# Editing a minibinder against a heavy-metal-associated domain protein

The starting design was a 76-residue, three-helix minibinder that lay with its second and third helices against its target, a heavy-metal-associated domain-containing protein from Flavobacteriaceae.

Target sequence: MKAIAKIGNLISNNDKLMILRNLGRIMDIRVIDLEVDTGKLIFLYYSPIALEQVKQELWRIGYPIRHFKFLSTLCPNLQDDSSTETAFA

Starting design: SKAEKIRRLRRMLVRAARWFIRNAPRMSARELDEILLGIVYLHLALEEQGEPIDEEVRRLYSESLRAYRYYYRLRQ

Structure prediction before any mutation:
């Protein structure tokens, strides 16, 4: 399952390294990409707890998630905007 | 309207969480994953509305996470 998250306070490569180090402790995820310029984190998750763990860890270290987008259609009525992959501002 | 969406999401989350907590002891690992994932999606959708989430919802969500962790380990 794949998610795209918009991360707050991601300004420098040092922020990127901090985020990647702390997410590396979460067992059921795989980080695909983290873009400093756009503030986008792209990752795979393999359990429902993994989503909650990513959210909580990023909040704890000062890089809050502003918005999630999911590519899964298991809950399509929860994404009542367009069918585009991203709704990030 | 935003208020109607919040009420709908809240109602769905409360119903799903209560059902999950009651039935988790008898769920398979696949069912635990499937149902809790829906609850996590509802909670994320509610958080994106930007309004404070009430104590009852926070309690039910926390209980759902604890129930998942406990019963998932028993299936290992």
């Amino acid at each position: 399952m794949k998610a795209i998250a918009k991360i707050g306070n991601l300004i420098s490569n040092n922020d990127k390294l901090m985020i990647l180090r702390n997410l590396g402790r979460i067992m059921d995820i795989r980080v695909i990409d983290l873009e400093v310029d756009t503030g986008k984190l792209i990752f795979l998750y393999y359990s429902p707890i993994a989503l909650e763990q990513v959210k909580q860890e990023l909040w704890r270290i000062g890089y809050p998630i502003r918005h999630f987008k999911f590519l899964s259609t298991l809950c399509p009525n929860l994404q009542d905007d367009s069918s585009t992959e991203t709704a990030f501002a | 309207s935003k208020a109607e969406k919040i009420r709908r999401l809240r109602r769905m989350l409360v119903r799903a969480a209560r059902w999950f907590i009651r039935n988790a002891p008898r769920m398979s690992a696949r069912e635990l994953d499937e149902i809790l994932l829906g609850i996590v999606y509802l909670h994320l959708a509610l958080e994106e509305q930007g309004e404070p989430i009430d104590e009852e919802v926070r309690r039910l969500y926390s209980e759902s996470l604890r129930a998942y962790r406990y019963y998932y380990r028993l299936r290992q």

Binder helix 2 ran across a hydrophobic surface formed by target P48, I49, L51, F68 and F70, with polar contacts to target Y45, K55 and H67. Helix 3 met target P48, I49 and E52.

All structures and outcomes here were computed, by predicting each complex and assessing its interface, rather than measured. Each variant was made from the best design so far, called the current lead, and every edit refers to the binder.

## Variant 1: L36R + L42V + Y68H

Binder L36 in helix 2 and Y68 in helix 3 both rested on target P48 and I49, while L42 had no consistent partner. The variant scored below the starting design. It could not be placed reliably on the target, so its new contacts were unknown. Arginine and histidine were probably too polar for this nonpolar patch.

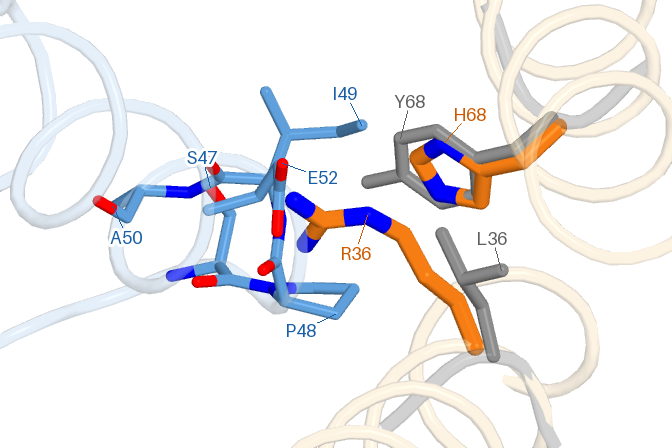
L36R and Y68H overlaid on the earlier pose near target P48 and I49, with old side chains gray, new ones orange and target residues blue. Here and below, any dashes link polar atoms that lie close in one sampled model; the description keeps to bonds found in a majority of the models.

## Variant 2: G38Y + V40L + I53P

Binder V40 sat against target P48 and L51; G38 in helix 2 and I53 in a loop made no lasting contact. Computed binding was essentially unchanged, and the edits were dropped. The new Y38 reached target L78, T84 and F88, hydrogen-bonding to T84, while L40 kept only target P48. The binder also shifted, and its Y41 lost a hydrogen bond to target Y45. Gains and losses may have cancelled.

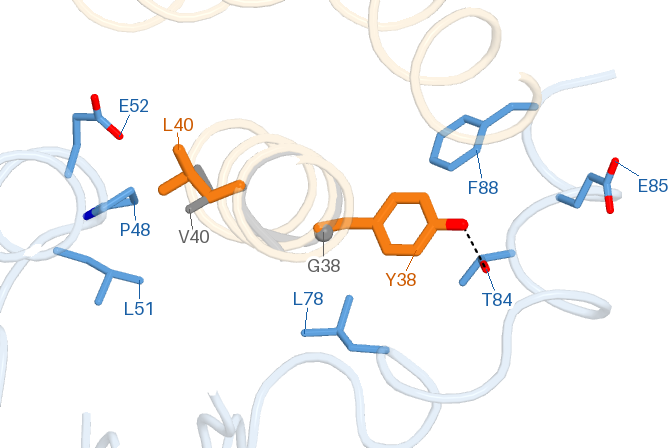
G38Y and V40L near target P48, L78, T84 and F88, with the old binder overlaid on the new pose.

## Variant 3: L37W + E48W + R69M

Binder L37 touched target M1 and P48, and R69 lay against target I49. Binder E48 hydrogen-bonded to target H67 and the backbone of target F68. The edits were predicted to destabilize the complex, and no dependable arrangement emerged. Tryptophan cannot accept hydrogen bonds as glutamate does, and the large rings may also have crowded helix 2.

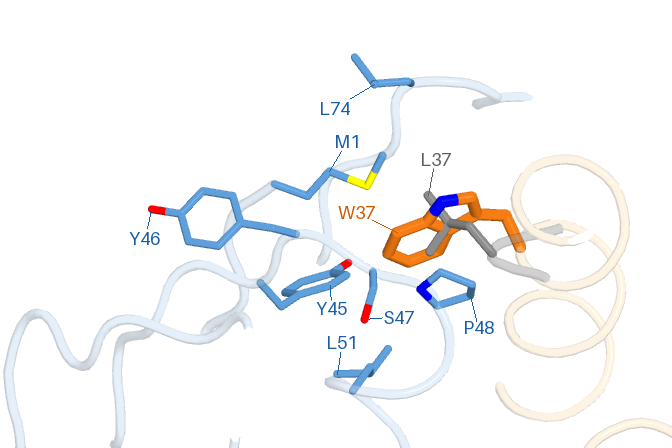
L37W beside target M1, Y45 and P48.

## Variant 4: V14I + L44F

Binder L44 in helix 2 leaned on target F68 and F70, whereas V14 in helix 1 had no regular contact. The variant scored about level with the current lead and was not kept. F44 retained both aromatic partners and added target L51 and K55, so wider contact did not evidently mean a better fit.

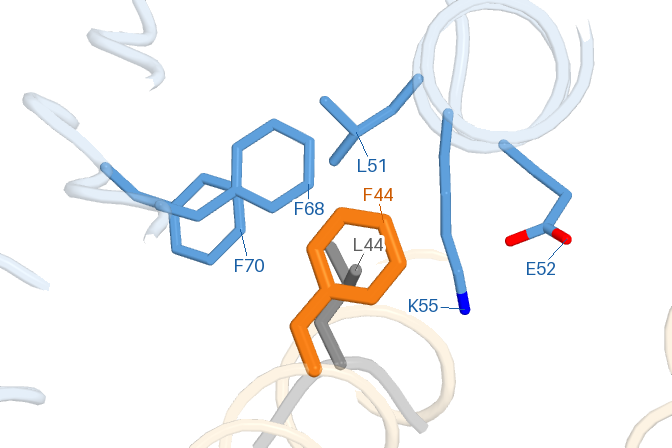
L44F among target L51, K55, F68 and F70.

## Variant 5: D33L + L37M + E48S

Along helix 2, D33 and L37 met target P48, and E48 bonded to target H67 and F68. Computed binding went down, leaving the binder's position uncertain. Serine may have been too short to preserve the glutamate's hydrogen bonds, although the other edits could equally have contributed.

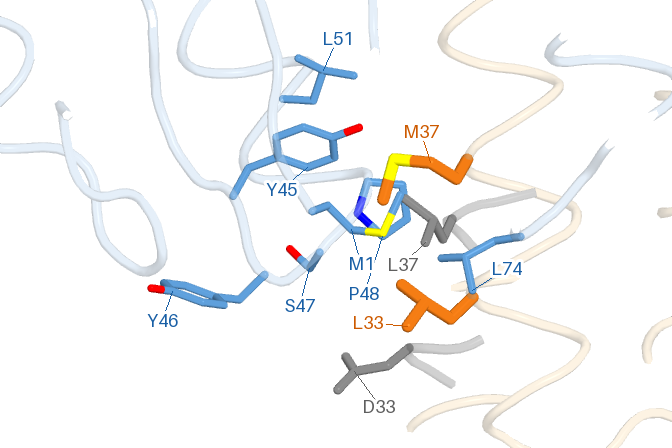
L37M and D33L near target M1, Y45 and P48.

## Variant 6: E47R + E48K

Binder E47 formed a salt bridge with target K55, next to the hydrogen bonds made by binder E48. Reversing both charges was computed to be unfavorable. There was no trustworthy geometry to inspect, but arginine would be expected to repel target K55, and lysine cannot accept a hydrogen bond from a backbone NH.

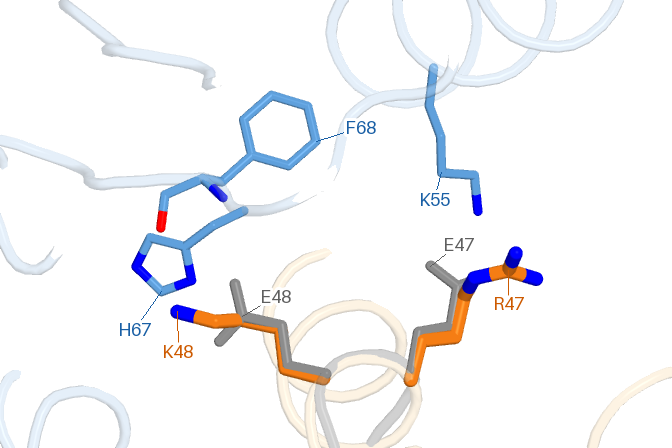
E48K and E47R overlaid on the earlier pose beside target K55, H67 and F68.

## Variant 7: L36F + L44K

Binder L36 covered target P48 and I49, and L44 covered target F68 and F70. The variant scored below the current lead and had no well-defined placement. Burying a lysine charge against the aromatic patch was one plausible cost, and the extra bulk at binder position 36 was another.

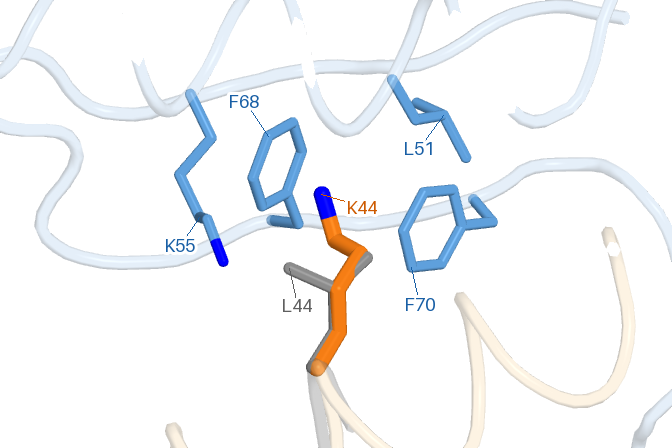
L44K superimposed on the earlier pose near target L51, F68 and F70.

## Variant 8: M12F + V40M + Y41H

Binder Y41 hydrogen-bonded to target Y45 and touched target L51, F70, C75 and L78. Its neighbor V40 met target P48 and L51, while M12 in helix 1 lacked a stable contact. Computed binding fell, and the docking was unresolved. A long methionine may have fitted poorly at position 40, but its effect could not be separated from the others.

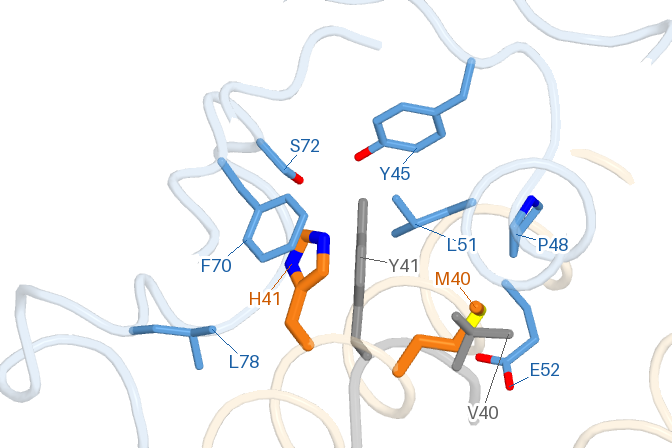
Y41H and V40M near target Y45, P48, L51 and F70.

## Variant 9: K5R + D33N + L36I

Binder D33 lay on target P48, and L36 on target P48 and I49; K5 in helix 1 had no persistent partner. The combination was predicted to destabilize the complex. No reliable contacts were available to explain why such conservative edits hurt, though the aspartate's charge or the leucine's shape may have mattered.

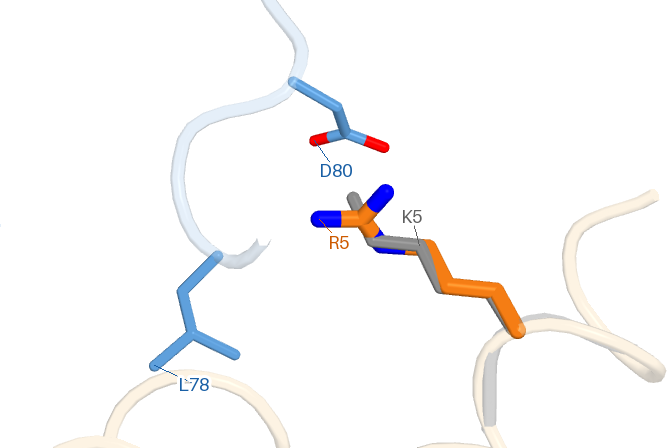
K5R overlaid on the earlier pose near target L78 and D80.

## Variant 10: L65A + R69Y

In helix 3, L65 touched target I49 and E52, and R69 also touched target I49. The pair of edits was computed to be unfavorable, with no convincing bound arrangement. Alanine probably left target I49 less covered, and a rigid tyrosine one turn away may not have compensated.

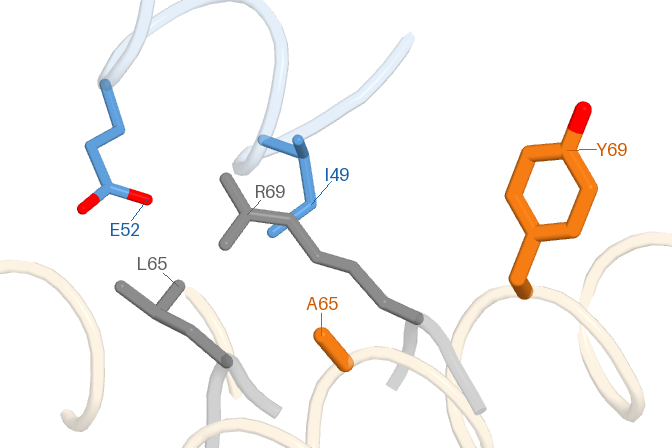
L65A and R69Y beside target I49 and E52.

## Variant 11: L36H + Y61L

Binder L36 rested on target P48 and I49, while Y61 in helix 3 lay against target E52 and hydrogen-bonded to it. The variant scored below the current lead, and its orientation was uncertain. Leucine has no hydroxyl to offer that glutamate, and histidine likely made a poorer partner for the nonpolar patch.

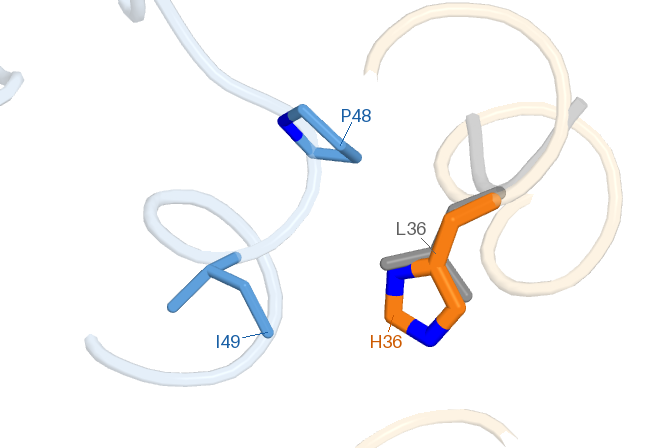
L36H superimposed on the earlier pose beside target P48 and I49.

## Variant 12: L36A + Y61F + L65M

Between them, binder L36, Y61 and L65 covered target P48, I49 and E52. Computed binding went down, so the starting design remained the current lead. The prediction gave no firm placement. Reduced hydrophobic cover from alanine and removal of the tyrosine hydroxyl were both reasonable suspects.

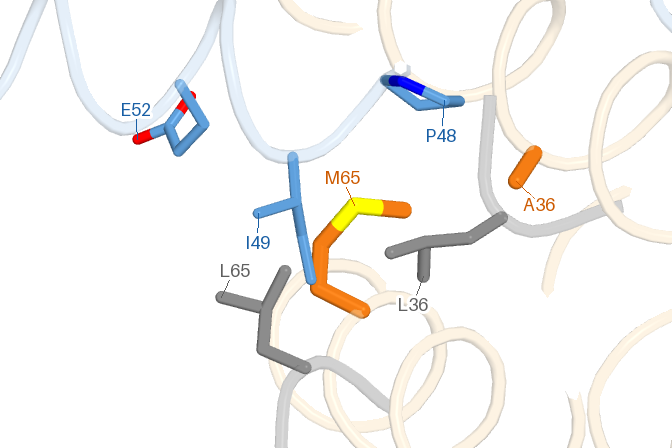
L36A and L65M near target P48, I49 and E52.

## Variant 13: V40I + Y41K + H43M

In mid-helix 2, V40 met target P48 and L51, Y41 spanned a patch including target Y45 and F70, and H43 grazed target K55. The edits were predicted to stabilize the complex, and this variant became the current lead.

I40 kept the valine's partners, K41 touched only target F70, and M43 still just brushed target K55. The binder shifted, and its Y61 gained a hydrogen bond to target K55. Slightly fuller packing by isoleucine or the new seating may have helped, but no single edit could be credited.

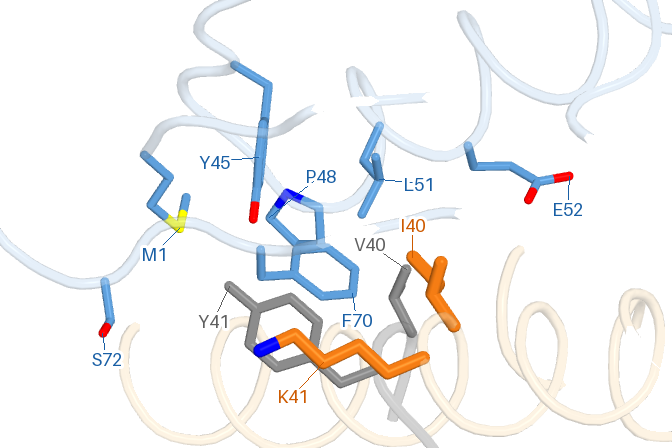
Y41K and V40I near target Y45, P48, L51 and F70.

## Variant 14: E48K + Y61L

In the current lead, binder E48 touched target H67 and bonded to the backbone of target F68, while binder Y61 bonded to target E52 and K55. Computed binding dropped sharply, and no credible docking remained. Neither replacement could reproduce the old side chain's hydrogen bonding, which suggested that at least one of these polar sites was important.

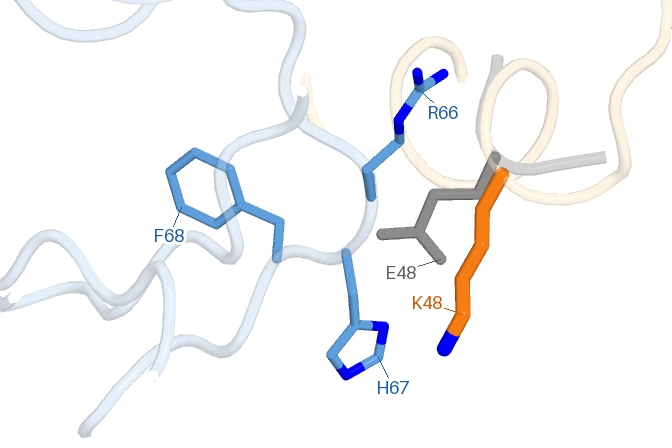
E48K overlaid on the earlier pose beside target R66, H67 and F68.

## Variant 15: L37D + L44F

Binder L37 now rested on target P48, and L44 on target K55, F68 and F70. The variant scored above the current lead and replaced it.

D37 formed a hydrogen bond to target Y45, and F44 added target L51 to the leucine's partners. Elsewhere, binder A16 reached target F88, while binder E47 lost its packing against target K55 and binder Y61 its bond to that lysine. Because L44F had brought no gain in variant 4, the aspartate's bond to the tyrosine was an attractive explanation, though the backgrounds differed and neither edit was tested alone.

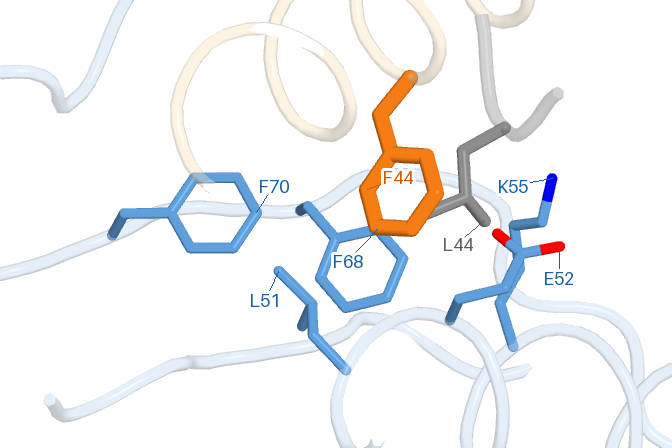
L44F beside target L51, K55, F68 and F70.

## Variant 16: M12R + D33G + L36M

Binder M12 by now touched target E85, while D33 met target P48 and L36 met target P48 and I49. The edits were computed to be unfavorable. In a shifted pose, R12 had no lasting partner, G33 only skimmed target P48, and M36 lost target I49. Thinner packing probably contributed, and glycine may also have loosened helix 2.

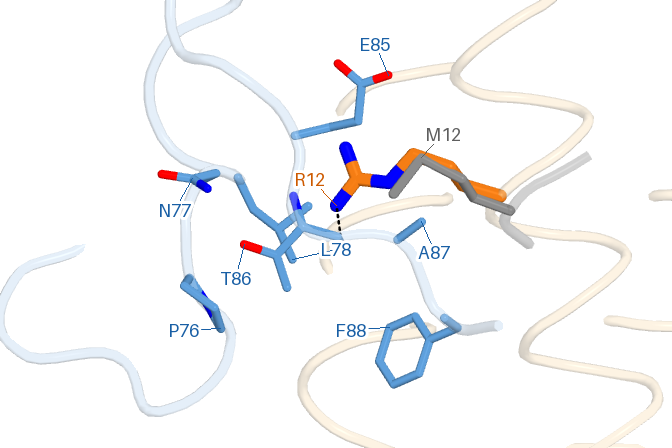
M12R near target L78, E85 and F88.

## Variant 17: L9F + E48I + Y68F

Binder E48 engaged target H67 and F68, binder Y68 lay on target P48 and I49, and L9 in helix 1 made no regular contact. The variant scored far below the current lead. The binder moved, with its F9 reaching target D81 and its new F68 keeping the tyrosine's partners. Binder I48 merely grazed target R66, making the lost backbone hydrogen bond the likeliest cause.

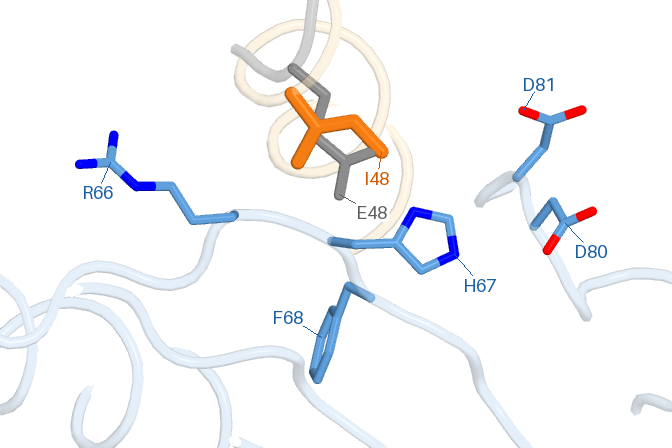
E48I near target R66, H67 and F68.

## Variant 18: D37A + K41V

Binder D37 hydrogen-bonded to target Y45, and K41, one turn along, lay against target F70. These edits were predicted to destabilize the complex greatly, and the binder could not be positioned with confidence. Alanine cannot make the aspartate's bond, and valine may have been too short to reach the target's ring.

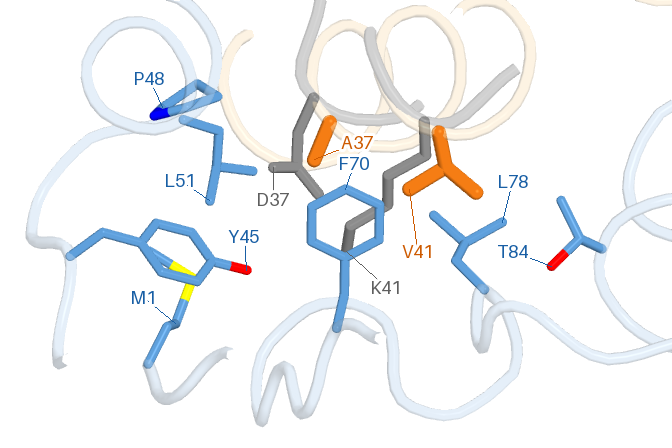
K41V and D37A near target Y45, P48 and F70.

## Variant 19: F44I

In the current lead, still variant 15, binder F44 touched target L51, K55, F68 and F70. Computed binding went up by a large margin, and the edit was kept. I44 retained target L51, F68 and F70 but gave up target K55.

This gain belonged to a single edit, yet the contacts alone did not explain it. Since phenylalanine and leucine had appeared comparable in variant 4, isoleucine's compact, beta-branched shape may have suited the site in a way that size alone did not capture.

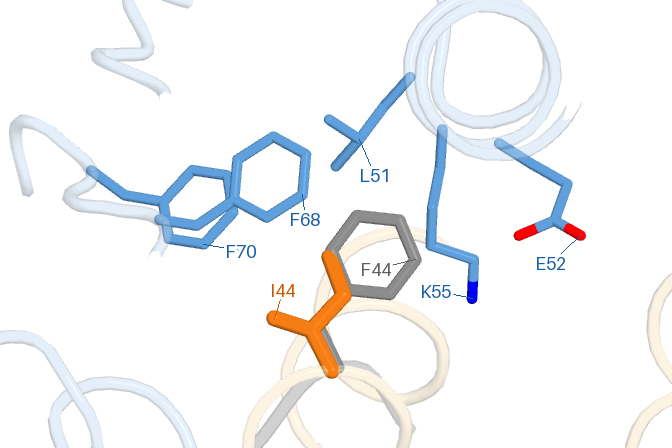
F44I among target L51, K55, F68 and F70.

## The final design

Variant 19 was the best overall and scored far above the start, with a confidently predicted interface. Its net edits, all in helix 2, were L37D + V40I + Y41K + H43M + L44I.

Final sequence: SKAEKIRRLRRMLVRAARWFIRNAPRMSARELDEILDGIIKLMIALEEQGEPIDEEVRRLYSESLRAYRYYYRLRQ

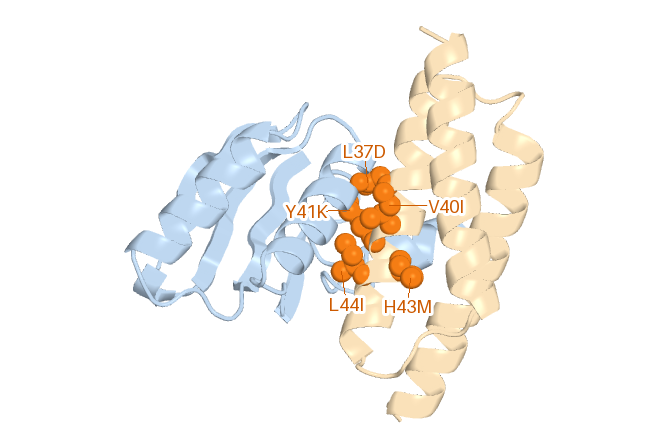
The whole final complex, with the target pale blue, the binder pale orange and side chains that differ from the start as orange spheres.

## What this target wants from a binder

The predictions favored a hydrophobic stripe along binder helix 2: leucine at 36 against target P48 and I49, isoleucine at 40 against target P48 and L51, and isoleucine at 44 against target L51, F68 and F70. Only the preference for isoleucine over phenylalanine at 44 was isolated; the rest was inferred from combined edits. Binder D33, L65, Y68 and R69 completed the cover over target P48, I49 and E52.

Around that stripe, the predictions favored matched polar groups: binder E48 for target H67 and the backbone of target F68, binder E47 for target K55, binder Y61 for target E52, and binder D37 for target Y45. Lysine at binder position 41 supplied a long side chain against target F70.

Every variant that replaced binder L36 or E48 scored lower, so the predictions favored keeping both. They also argued against a charge at binder position 44, against trimming interface residues to alanine or glycine, and against assuming that a larger side chain fits better simply because it touches more of the target.